A minibinder for a DUF2384 domain-containing protein

The target is a DUF2384 domain-containing protein from Betaproteobacteria, and the sequence used may be just one domain of it.

Target sequence: MTLEPDTVAFAKSLHRASPAERVSLIRAGVSASRIPELAVAMRVSRERLLGMLNLPDASIRRQARQGVMLSMEQSERVIGLARLIGQVAVMVEDSGGPKDFDAARWIGEWLEQPVPALEGGRPADYMETLTGQALVSNLLIQSQGGVFA

The site takes in helical residues, including Met91, Val92, Ser95, Trp106, Ser143 and Gln144, a loop from Gly96 to Asp102, and the chain's tail around Phe148. The binder has 65 residues in two helices, so every residue numbered above 65 here is the target's.

Starting binder: SEEERREKLREAPRFLARNIRKAVERVRRALARGDEDETRRAIRQAGSSLVWAQSIYRSLVEKAL

Modelled complex:
């Protein structure tokens, strides 16, 4: 059982959300607290997560102290990562796997694995842009054998 | 718990077997339709899905241990 069950439930809701609903969430922004929650759930360091998303540590710390939401641009990248976790959780369920599959941990490990489709690059290296996140999402779909992209 | 461990150990091979069957059936359907391009795509997708399913299987077994 993960220590962050709300994280995976949130991630699944993001994956299932319409584009309009995701835009609304991005405009509202996410709390800076989502960053350590994701890092714990993924079993990666906070520093590695910030680096993967190209999020400046000093700015994130300042926003957390001030009690303000992440900017729209920062929120998009965080939400995109969370959605990827939700995508895996739903993909596993749809393939007959358990509803409590630890999708966050699996994603934390998988993003660091070199893949042939990226010429030996790692999916983690593509997470800092929305285009890169879309590419990574399609890699997962293609790995499952789907053509949903 | 011991019940949870046994359940996960039973689930993992069932998950993998289910996904192997799906991959094979995808190829069989493409062959039945006689479309060469569809068949090539189905074979590629079957290979990718088996790698993915094995990764999920391994993760399930590791959690149970």
């Amino acid at each position: 059982m993960t220590l962050e069950p709300d994280t995976v439930a949130f991630a699944k809701s993001l994956h299932r959300a319409s584009p309009a609903e995701r835009v609304s969430l991005i405009r509202a922004g996410v709390s800076a607290s989502r960053i350590p929650e994701l890092a714990v759930a993924m079993r990666v360091s906070r520093e590695r997560l910030l680096g993967m998303l190209n999020l400046p540590d000093a700015s994130i710390r300042r926003q957390a102290r001030q009690g303000v939401m992440l900017s729209m641009e920062q929120s998009e990248r965080v939400i995109g990562l969370a959605r990827l976790i939700g995508q895996v959780a739903v993909m596993v369920e749809d393939s007959g796997g358990p509803k409590d599959f630890d999708a966050a941990r699996w994603i934390g490990e998988w993003l660091e694995q070199p893949v042939p489709a990226l010429e030996g690059g790692r999916p983690a290296d593509y997470m800092e842009t929305l285009t890169g996140q879309a590419l990574v999402s399609n890699l997962l779909i293609q790995s499952q054998g789907g053509v949903f992209a | 718990s011991e019940e949870e461990r046994r359940e996960k150990l039973r689930e993992a091979p069932r998950f993998l077997a289910r996904n192997i069957r799906k991959a094979v059936e995808r190829v069989r359907r493409a062959l039945a339709r006689g479309d060469e391009d569809e068949t090539r795509r189905a074979i590629r997708q079957a290979g990718s899905s088996l790698v993915w399913a094995q990764s999920i299987y391994r993760s399930l077994v590791e959690k149970a241990l």

At the start, the binder's first helix runs along the loop, while its second sets Trp52, Ile56 and Leu60 against mostly nonpolar surface. All structures and binding effects described here are computed, not measured. Each mutant is built from, and compared with, the best design so far, called the parent.

1. Is R18S+S49W+I56R predicted to be harmful or helpful to the complex? Very harmful, and the mutant has no reliable placement on the target. In the parent, Arg18 hydrogen-bonds to the Gly96 backbone, Ser49 shares a backbone hydrogen bond with Ser143, and Ile56 nestles against Val92, Phe101 and Trp106. A charge among those nonpolar groups is probably costly, though the shortened residue 18 or the bulky tryptophan could also be responsible.

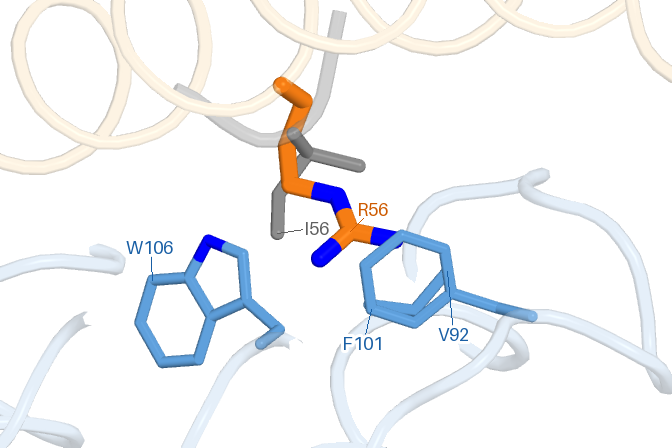
I56R laid onto the parent's pose beside Val92, Phe101 and Trp106, with the old side chain gray, the new one orange and target residues blue. Only one of the repeated predictions is pictured each time, with dashes for its possible hydrogen bonds; the text follows the consensus of the predictions, so the two can differ.

2. Does the F15Y mutant gain or lose predicted affinity? It loses affinity, and its position on the target becomes uncertain. The parent's Phe15 lies over Ser95, Gly96 and Gly97, where the glycines leave backbone exposed for a flat ring to cover. Tyrosine adds only a hydroxyl, which may lack room or a partner there.

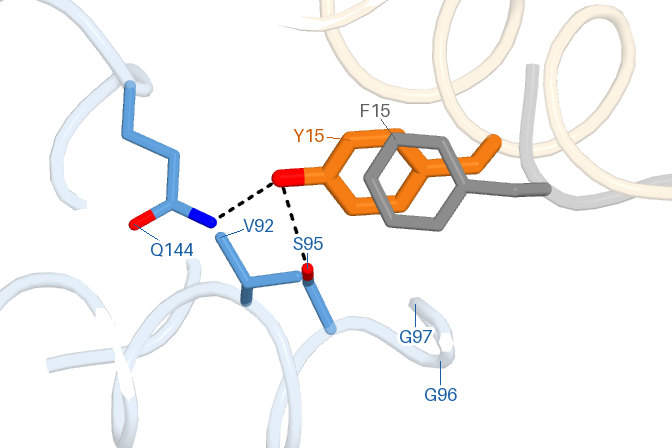
F15Y near the target's Ser95, Gly96 and Gly97.

3. Weaker or stronger in the model: the binder with R26H+S49G? Stronger, and it becomes the parent. Gly49 keeps the backbone hydrogen bond to Ser143 but gives up serine's contact with Gln144. Arg26 only grazed Gln144 and Gly145, and His26 makes no lasting contact. Elsewhere, Glu11 reaches Pro98 and nears the like-charged Asp100, Arg18 trades its Gly96 hydrogen bond for contact with Ser95, and Phe15 leaves Gly96. The helices may settle differently, but neither mutation can be credited alone.

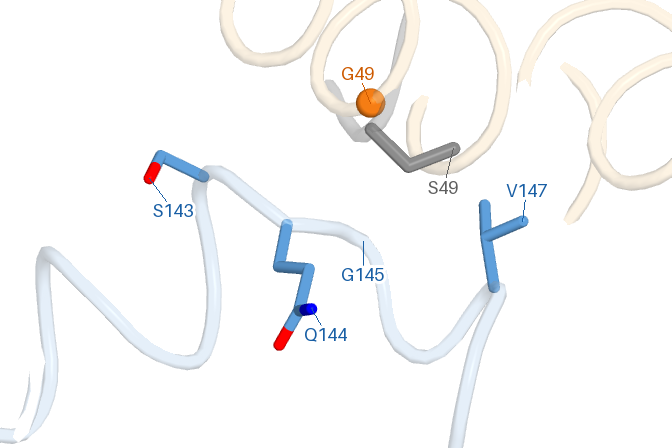
S49G near the target's Ser143, Gln144 and Gly145.

4. Would R5K+K22R+Q54L be expected to strengthen the binder's grip? Yes, and all three mutations are carried forward. Positions 5 and 54 do not engage the target before or after. Lys22 rested against Phe148, whereas Arg22 brushes Asp94, Ser95 and Phe148. Leucine's liking for helices could help, but these contacts do not explain the gain.

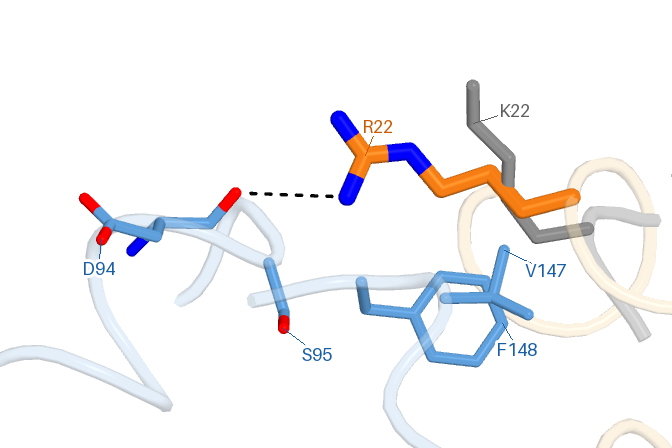
K22R near the target's Asp94, Ser95 and Phe148.

5. Does the prediction have R18E favouring or disfavouring binding? Disfavouring it. Arg18 lies against Ser95 and Gly96, while Glu18 only skims Ser95. The shorter side chain covers less of the loop, and its negative charge probably suits the neighbourhood of Asp94 poorly.

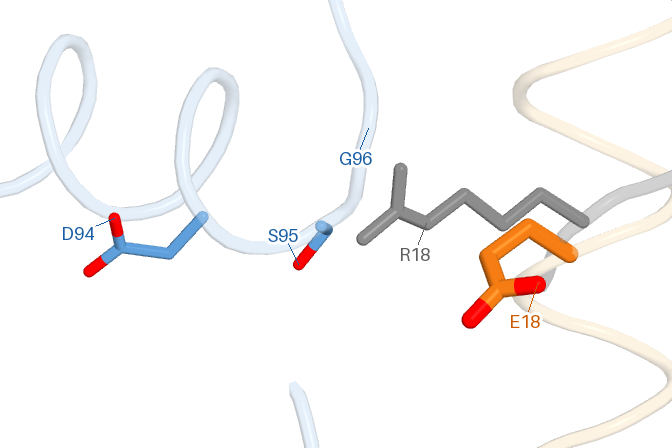
R18E near the target's Asp94, Ser95 and Gly96.

6. Were the binder to carry S48L+K63Q, how is it predicted to fare? Likely worse than the parent. Ser48 fits against Ser143, but the larger Leu48 only grazes Gln142 and Ser143. Gln63 meets Asp102, replacing a lysine that lightly touched Asp100. The Glu62 salt bridge with Arg105 disappears, as do the contacts of Glu11 with Pro98 and Arg18 with Ser95, suggesting that the fit loosens along both helices.

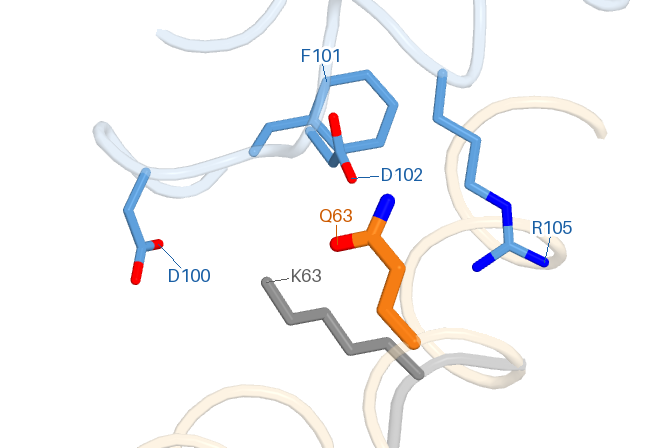
K63Q near the target's Asp100, Asp102 and Arg105.

7. Is E25D harmful or helpful to the modelled complex? Neither; it is roughly neutral, and the parent stays. Neither acid engages the target from this first-helix position, and the charge is unchanged.

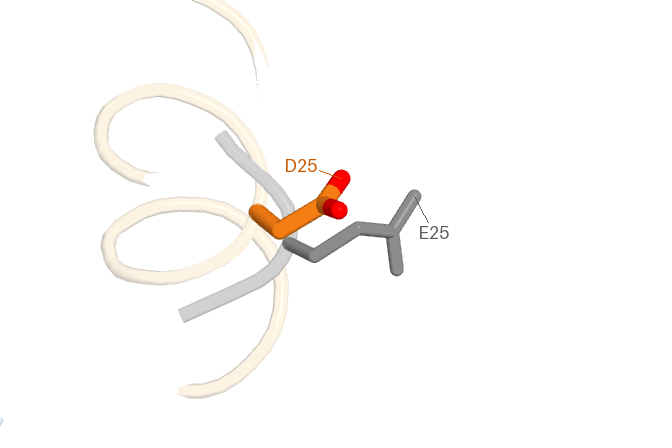
E25D, with no target residue close enough to draw.

8. Does Q45R+W52H+I56F gain or lose computed affinity? It loses a great deal, and no dependable complex emerges. In the parent, Gln45 meets Gly145 and Val147, while Trp52 spans Met91, Val92, Ser95, Trp106, Ser143 and Gln144. Histidine is smaller and more polar, so it probably cannot fill that space, and phenylalanine may crowd the niche of Ile56. Their effects cannot be separated from that of Arg45.

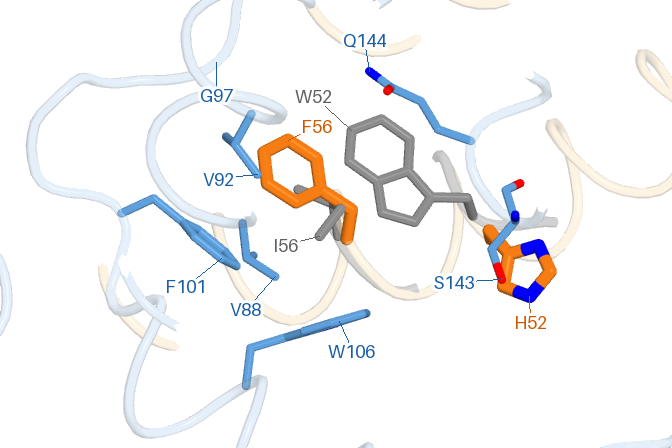
W52H and I56F laid onto the parent's pose near Val92, Phe101, Trp106 and Gln144.

9. Weaker or stronger, as predicted: the binder with E11Q+R22M? Weaker. Gln11 keeps the Pro98 contact and removes a like charge near Asp100. Met22 settles against Val147 and Phe148, giving up arginine's light touch on Asp94 and Ser95, and Lys63 gains a salt bridge with Asp102. These changes look mostly favourable, so the contacts leave the loss unexplained.

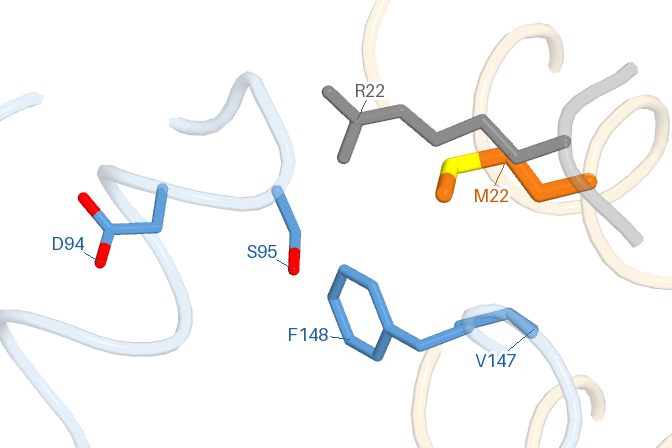
R22M near the target's Asp94, Ser95, Val147 and Phe148.

10. Would K8H+L60E tighten the modelled grip? No, it weakens it severely, leaving the binding mode unresolved. The parent's Lys8 forms a salt bridge with Asp100, which a shorter, mostly neutral histidine is unlikely to keep. Leu60 covers Pro98 and Phe101, so glutamate would bring an acid to a nonpolar patch close to Asp100 and Asp102. Either change could be costly.

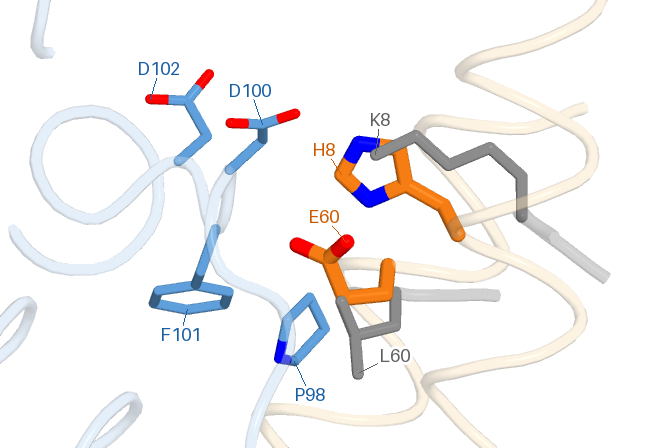
L60E and K8H near the target's Pro98, Asp100, Phe101 and Asp102.

11. Is L31V expected to favour or disfavour binding? It does neither, and Leu31 is kept. Both side chains are nonpolar and sit away from the target, late in the first helix.

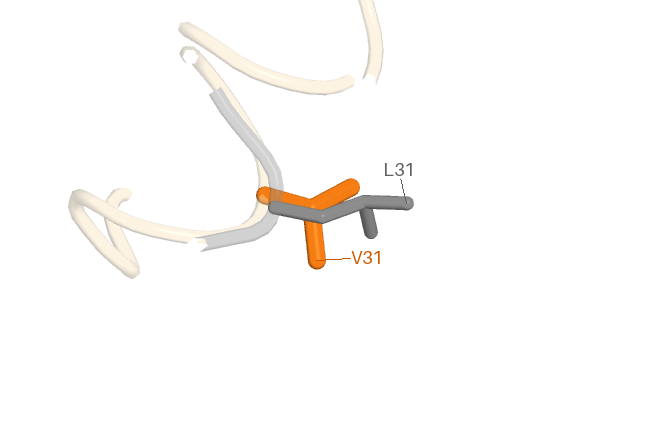
L31V, with no target residue close enough to draw.

12. With R18Q+N19D, how would the binder fare in the prediction? Likely far worse than the parent, with no trustworthy docking. Arg18 lies along Ser95 and Gly96, and Asn19 hydrogen-bonds to the Ser95 backbone. Aspartate lacks asparagine's side-chain donor, and the pair makes the binder more negative near Asp94. Both effects plausibly contribute.

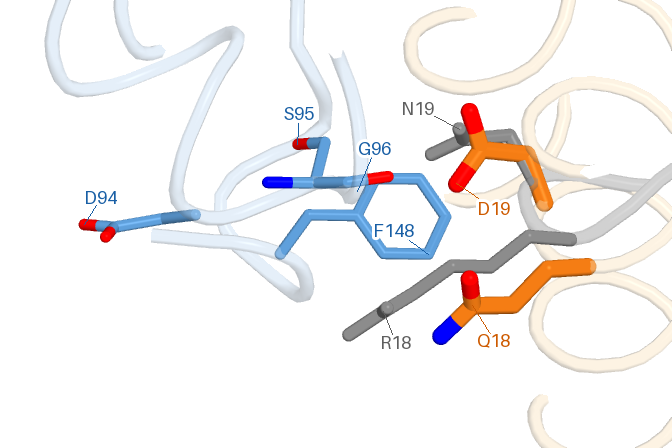
R18Q and N19D laid onto the parent's pose near Asp94, Ser95 and Gly96.

13. Is I20V computed to harm or help the complex? Neither, so Ile20 remains. Although it neighbours Asn19, this position makes no lasting target contact with either side chain, and one less carbon seems to matter little.

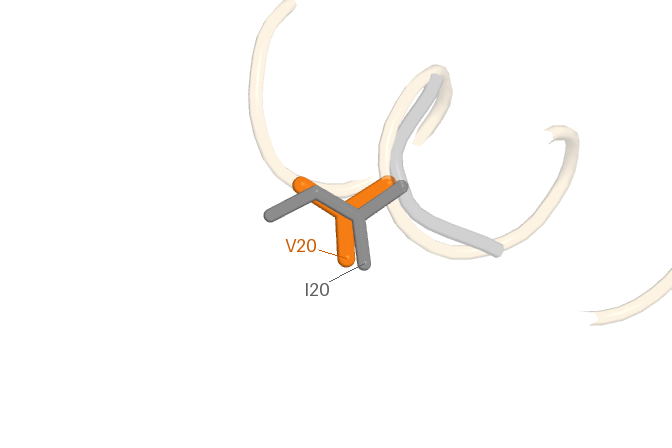
I20V, with no target residue close enough to draw.

14. Does the F15Q+Q45N mutant gain or lose modelled affinity? It loses heavily, and its placement is unreliable. The parent's Phe15 covers Ser95 and Gly97, and a flexible, polar glutamine is probably a poor substitute for the ring. Asparagine may also fall short of Gly145 and Val147, which Gln45 reaches.

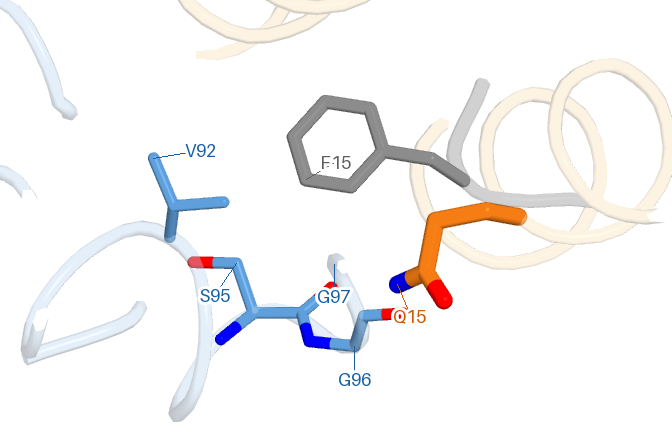
F15Q laid onto the parent's pose near Ser95, Gly96 and Gly97.

15. Weaker or stronger by computation: the binder with F15N+H26Y? Much weaker, with no well-defined complex. A small amide replaces the ring over Ser95 and Gly97, and tyrosine replaces a histidine that just brushes Val147. The mutations are not separated, but every replacement of Phe15 so far adds polarity and accompanies a loss, which points to a need for a nonpolar ring.

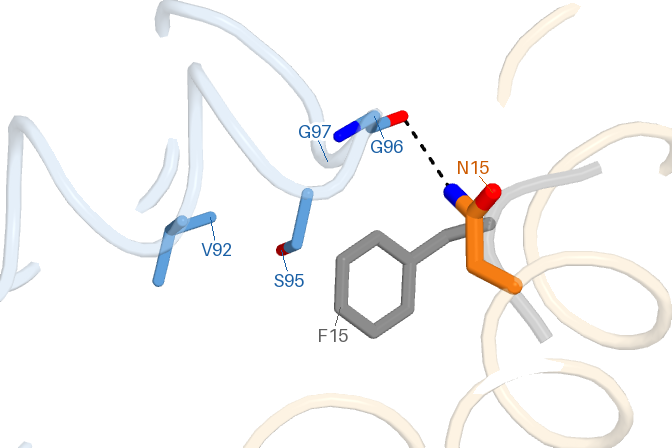
F15N near the target's Val92, Ser95, Gly96 and Gly97.

16. Would R22H+A23E+Q45R strengthen the predicted grip? No, it weakens it greatly, and the model cannot place the binder with confidence. In the parent, Arg22 and Ala23 both graze Phe148, and Gln45 lies against Gly145 and Val147. New charges at 23 and 45 may suit this largely nonpolar tail badly, and histidine lacks arginine's reach toward Asp94 and Ser95.

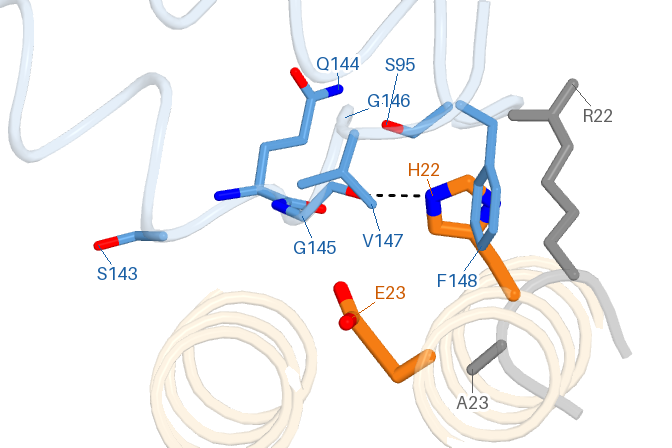
R22H and A23E near the target's Ser95, Gln144, Val147 and Phe148.

17. In the model, does E11M+Q45M favour or disfavour binding? It strongly disfavours it. Met11 keeps the Pro98 contact and adds Gly97, while Met45 touches Gly145 and Val147 just as glutamine did. However, Lys8 loses its salt bridge with Asp100, and Lys63 approaches the like-charged Arg105. These electrostatic changes may outweigh the extra nonpolar contact.

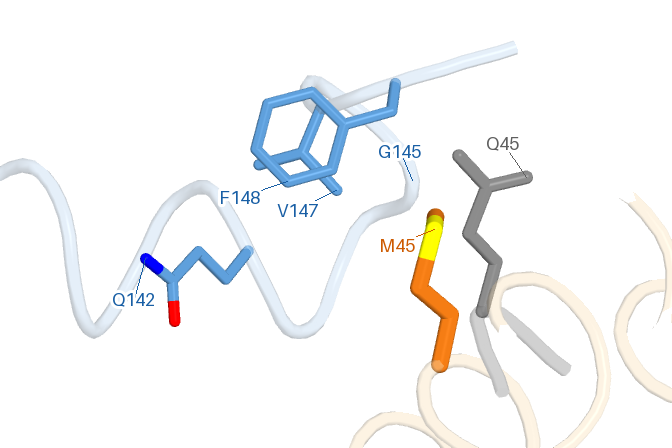
Q45M near the target's Gly145, Val147 and Phe148.

18. Were the binder to carry R22L+G47V, what would the prediction be? Likely far worse than the parent. Leu22 only skims Val147, abandoning Asp94, Ser95 and Phe148. Position 47 does not engage the target either way, though valine could disturb the binder's own packing. Glu62 moves away from the like-charged Glu109, evidently without making up the loss, whose size the contacts do not explain.

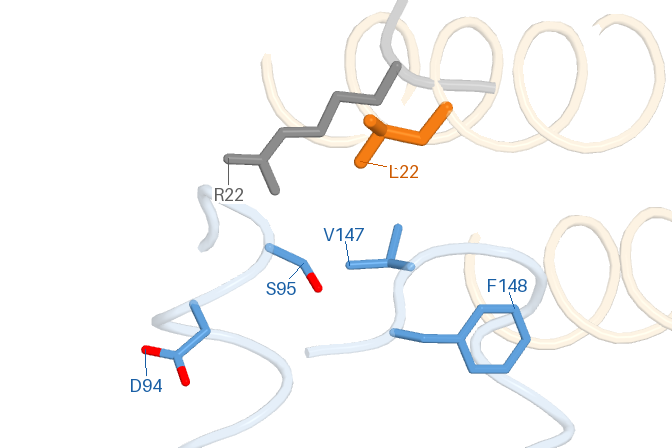
R22L near the target's Asp94, Ser95, Val147 and Phe148.

19. Is A23Y predicted to be harmful or helpful? Helpful, and it is kept. Ala23 hardly reached Phe148, whereas Tyr23 rests against it and hydrogen-bonds to the Gln144 backbone. Arg22 also gains a hydrogen bond to Ser95. Tyrosine appears to suit a spot that offers both an aromatic neighbour and a polar partner.

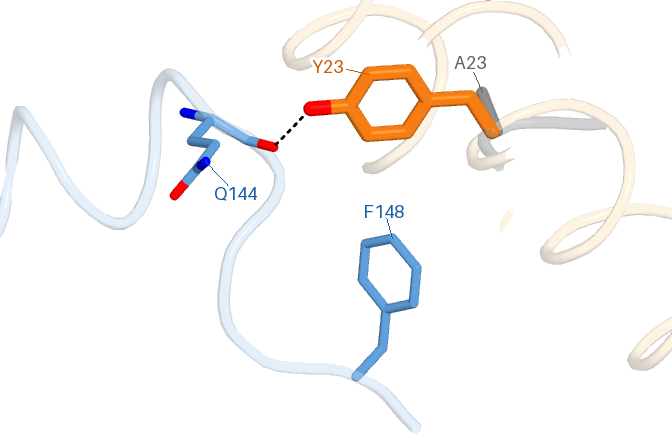
A23Y near the target's Gln144 and Phe148.

The best design overall carries R5K+K22R+A23Y+R26H+S49G+Q54L. It is predicted to bind far better than the starting binder, with a confidently modelled interface.

Final binder: SEEEKREKLREAPRFLARNIRRYVEHVRRALARGDEDETRRAIRQAGSGLVWALSIYRSLVEKAL

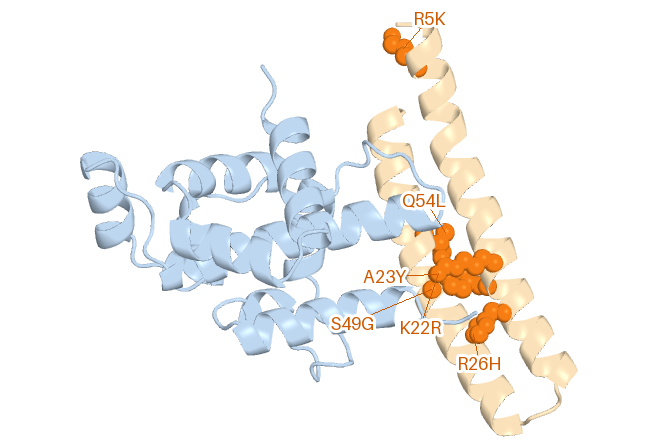
The final complex, with the target pale blue, the binder pale orange and side chains that differ from the start as orange spheres.

What, then, does this target want from a binder? The predictions favour a nonpolar centre on the second helix: a large aromatic at 52, a branched aliphatic at 56 against Val92, Phe101 and Trp106, and leucine at 60 over Pro98 and Phe101. Around it, Ser55 hydrogen-bonds to Trp106, Glu62 pairs with Arg105, and Gln45 meets Gly145. On the first helix, they favour phenylalanine at 15 over the glycine loop, Arg18, Asn19 and Arg22 hydrogen-bonding to Ser95, and Lys8 paired with Asp100. Tyrosine at 23, the one gain traced to a single mutation, joins Arg22 and His26 around Phe148.

The predictions argue against added polarity at 15 and an acid at 18. Less certainly, since these changes come in combinations, they argue against charges at 56 or 60, a smaller ring at 52, acids at 19 or 23, bulk at 48 or 49, nonpolar side chains at 22, and replacing Glu11 or Gln45. Conservative changes at 20, 25 and 31, away from the target, make little predicted difference.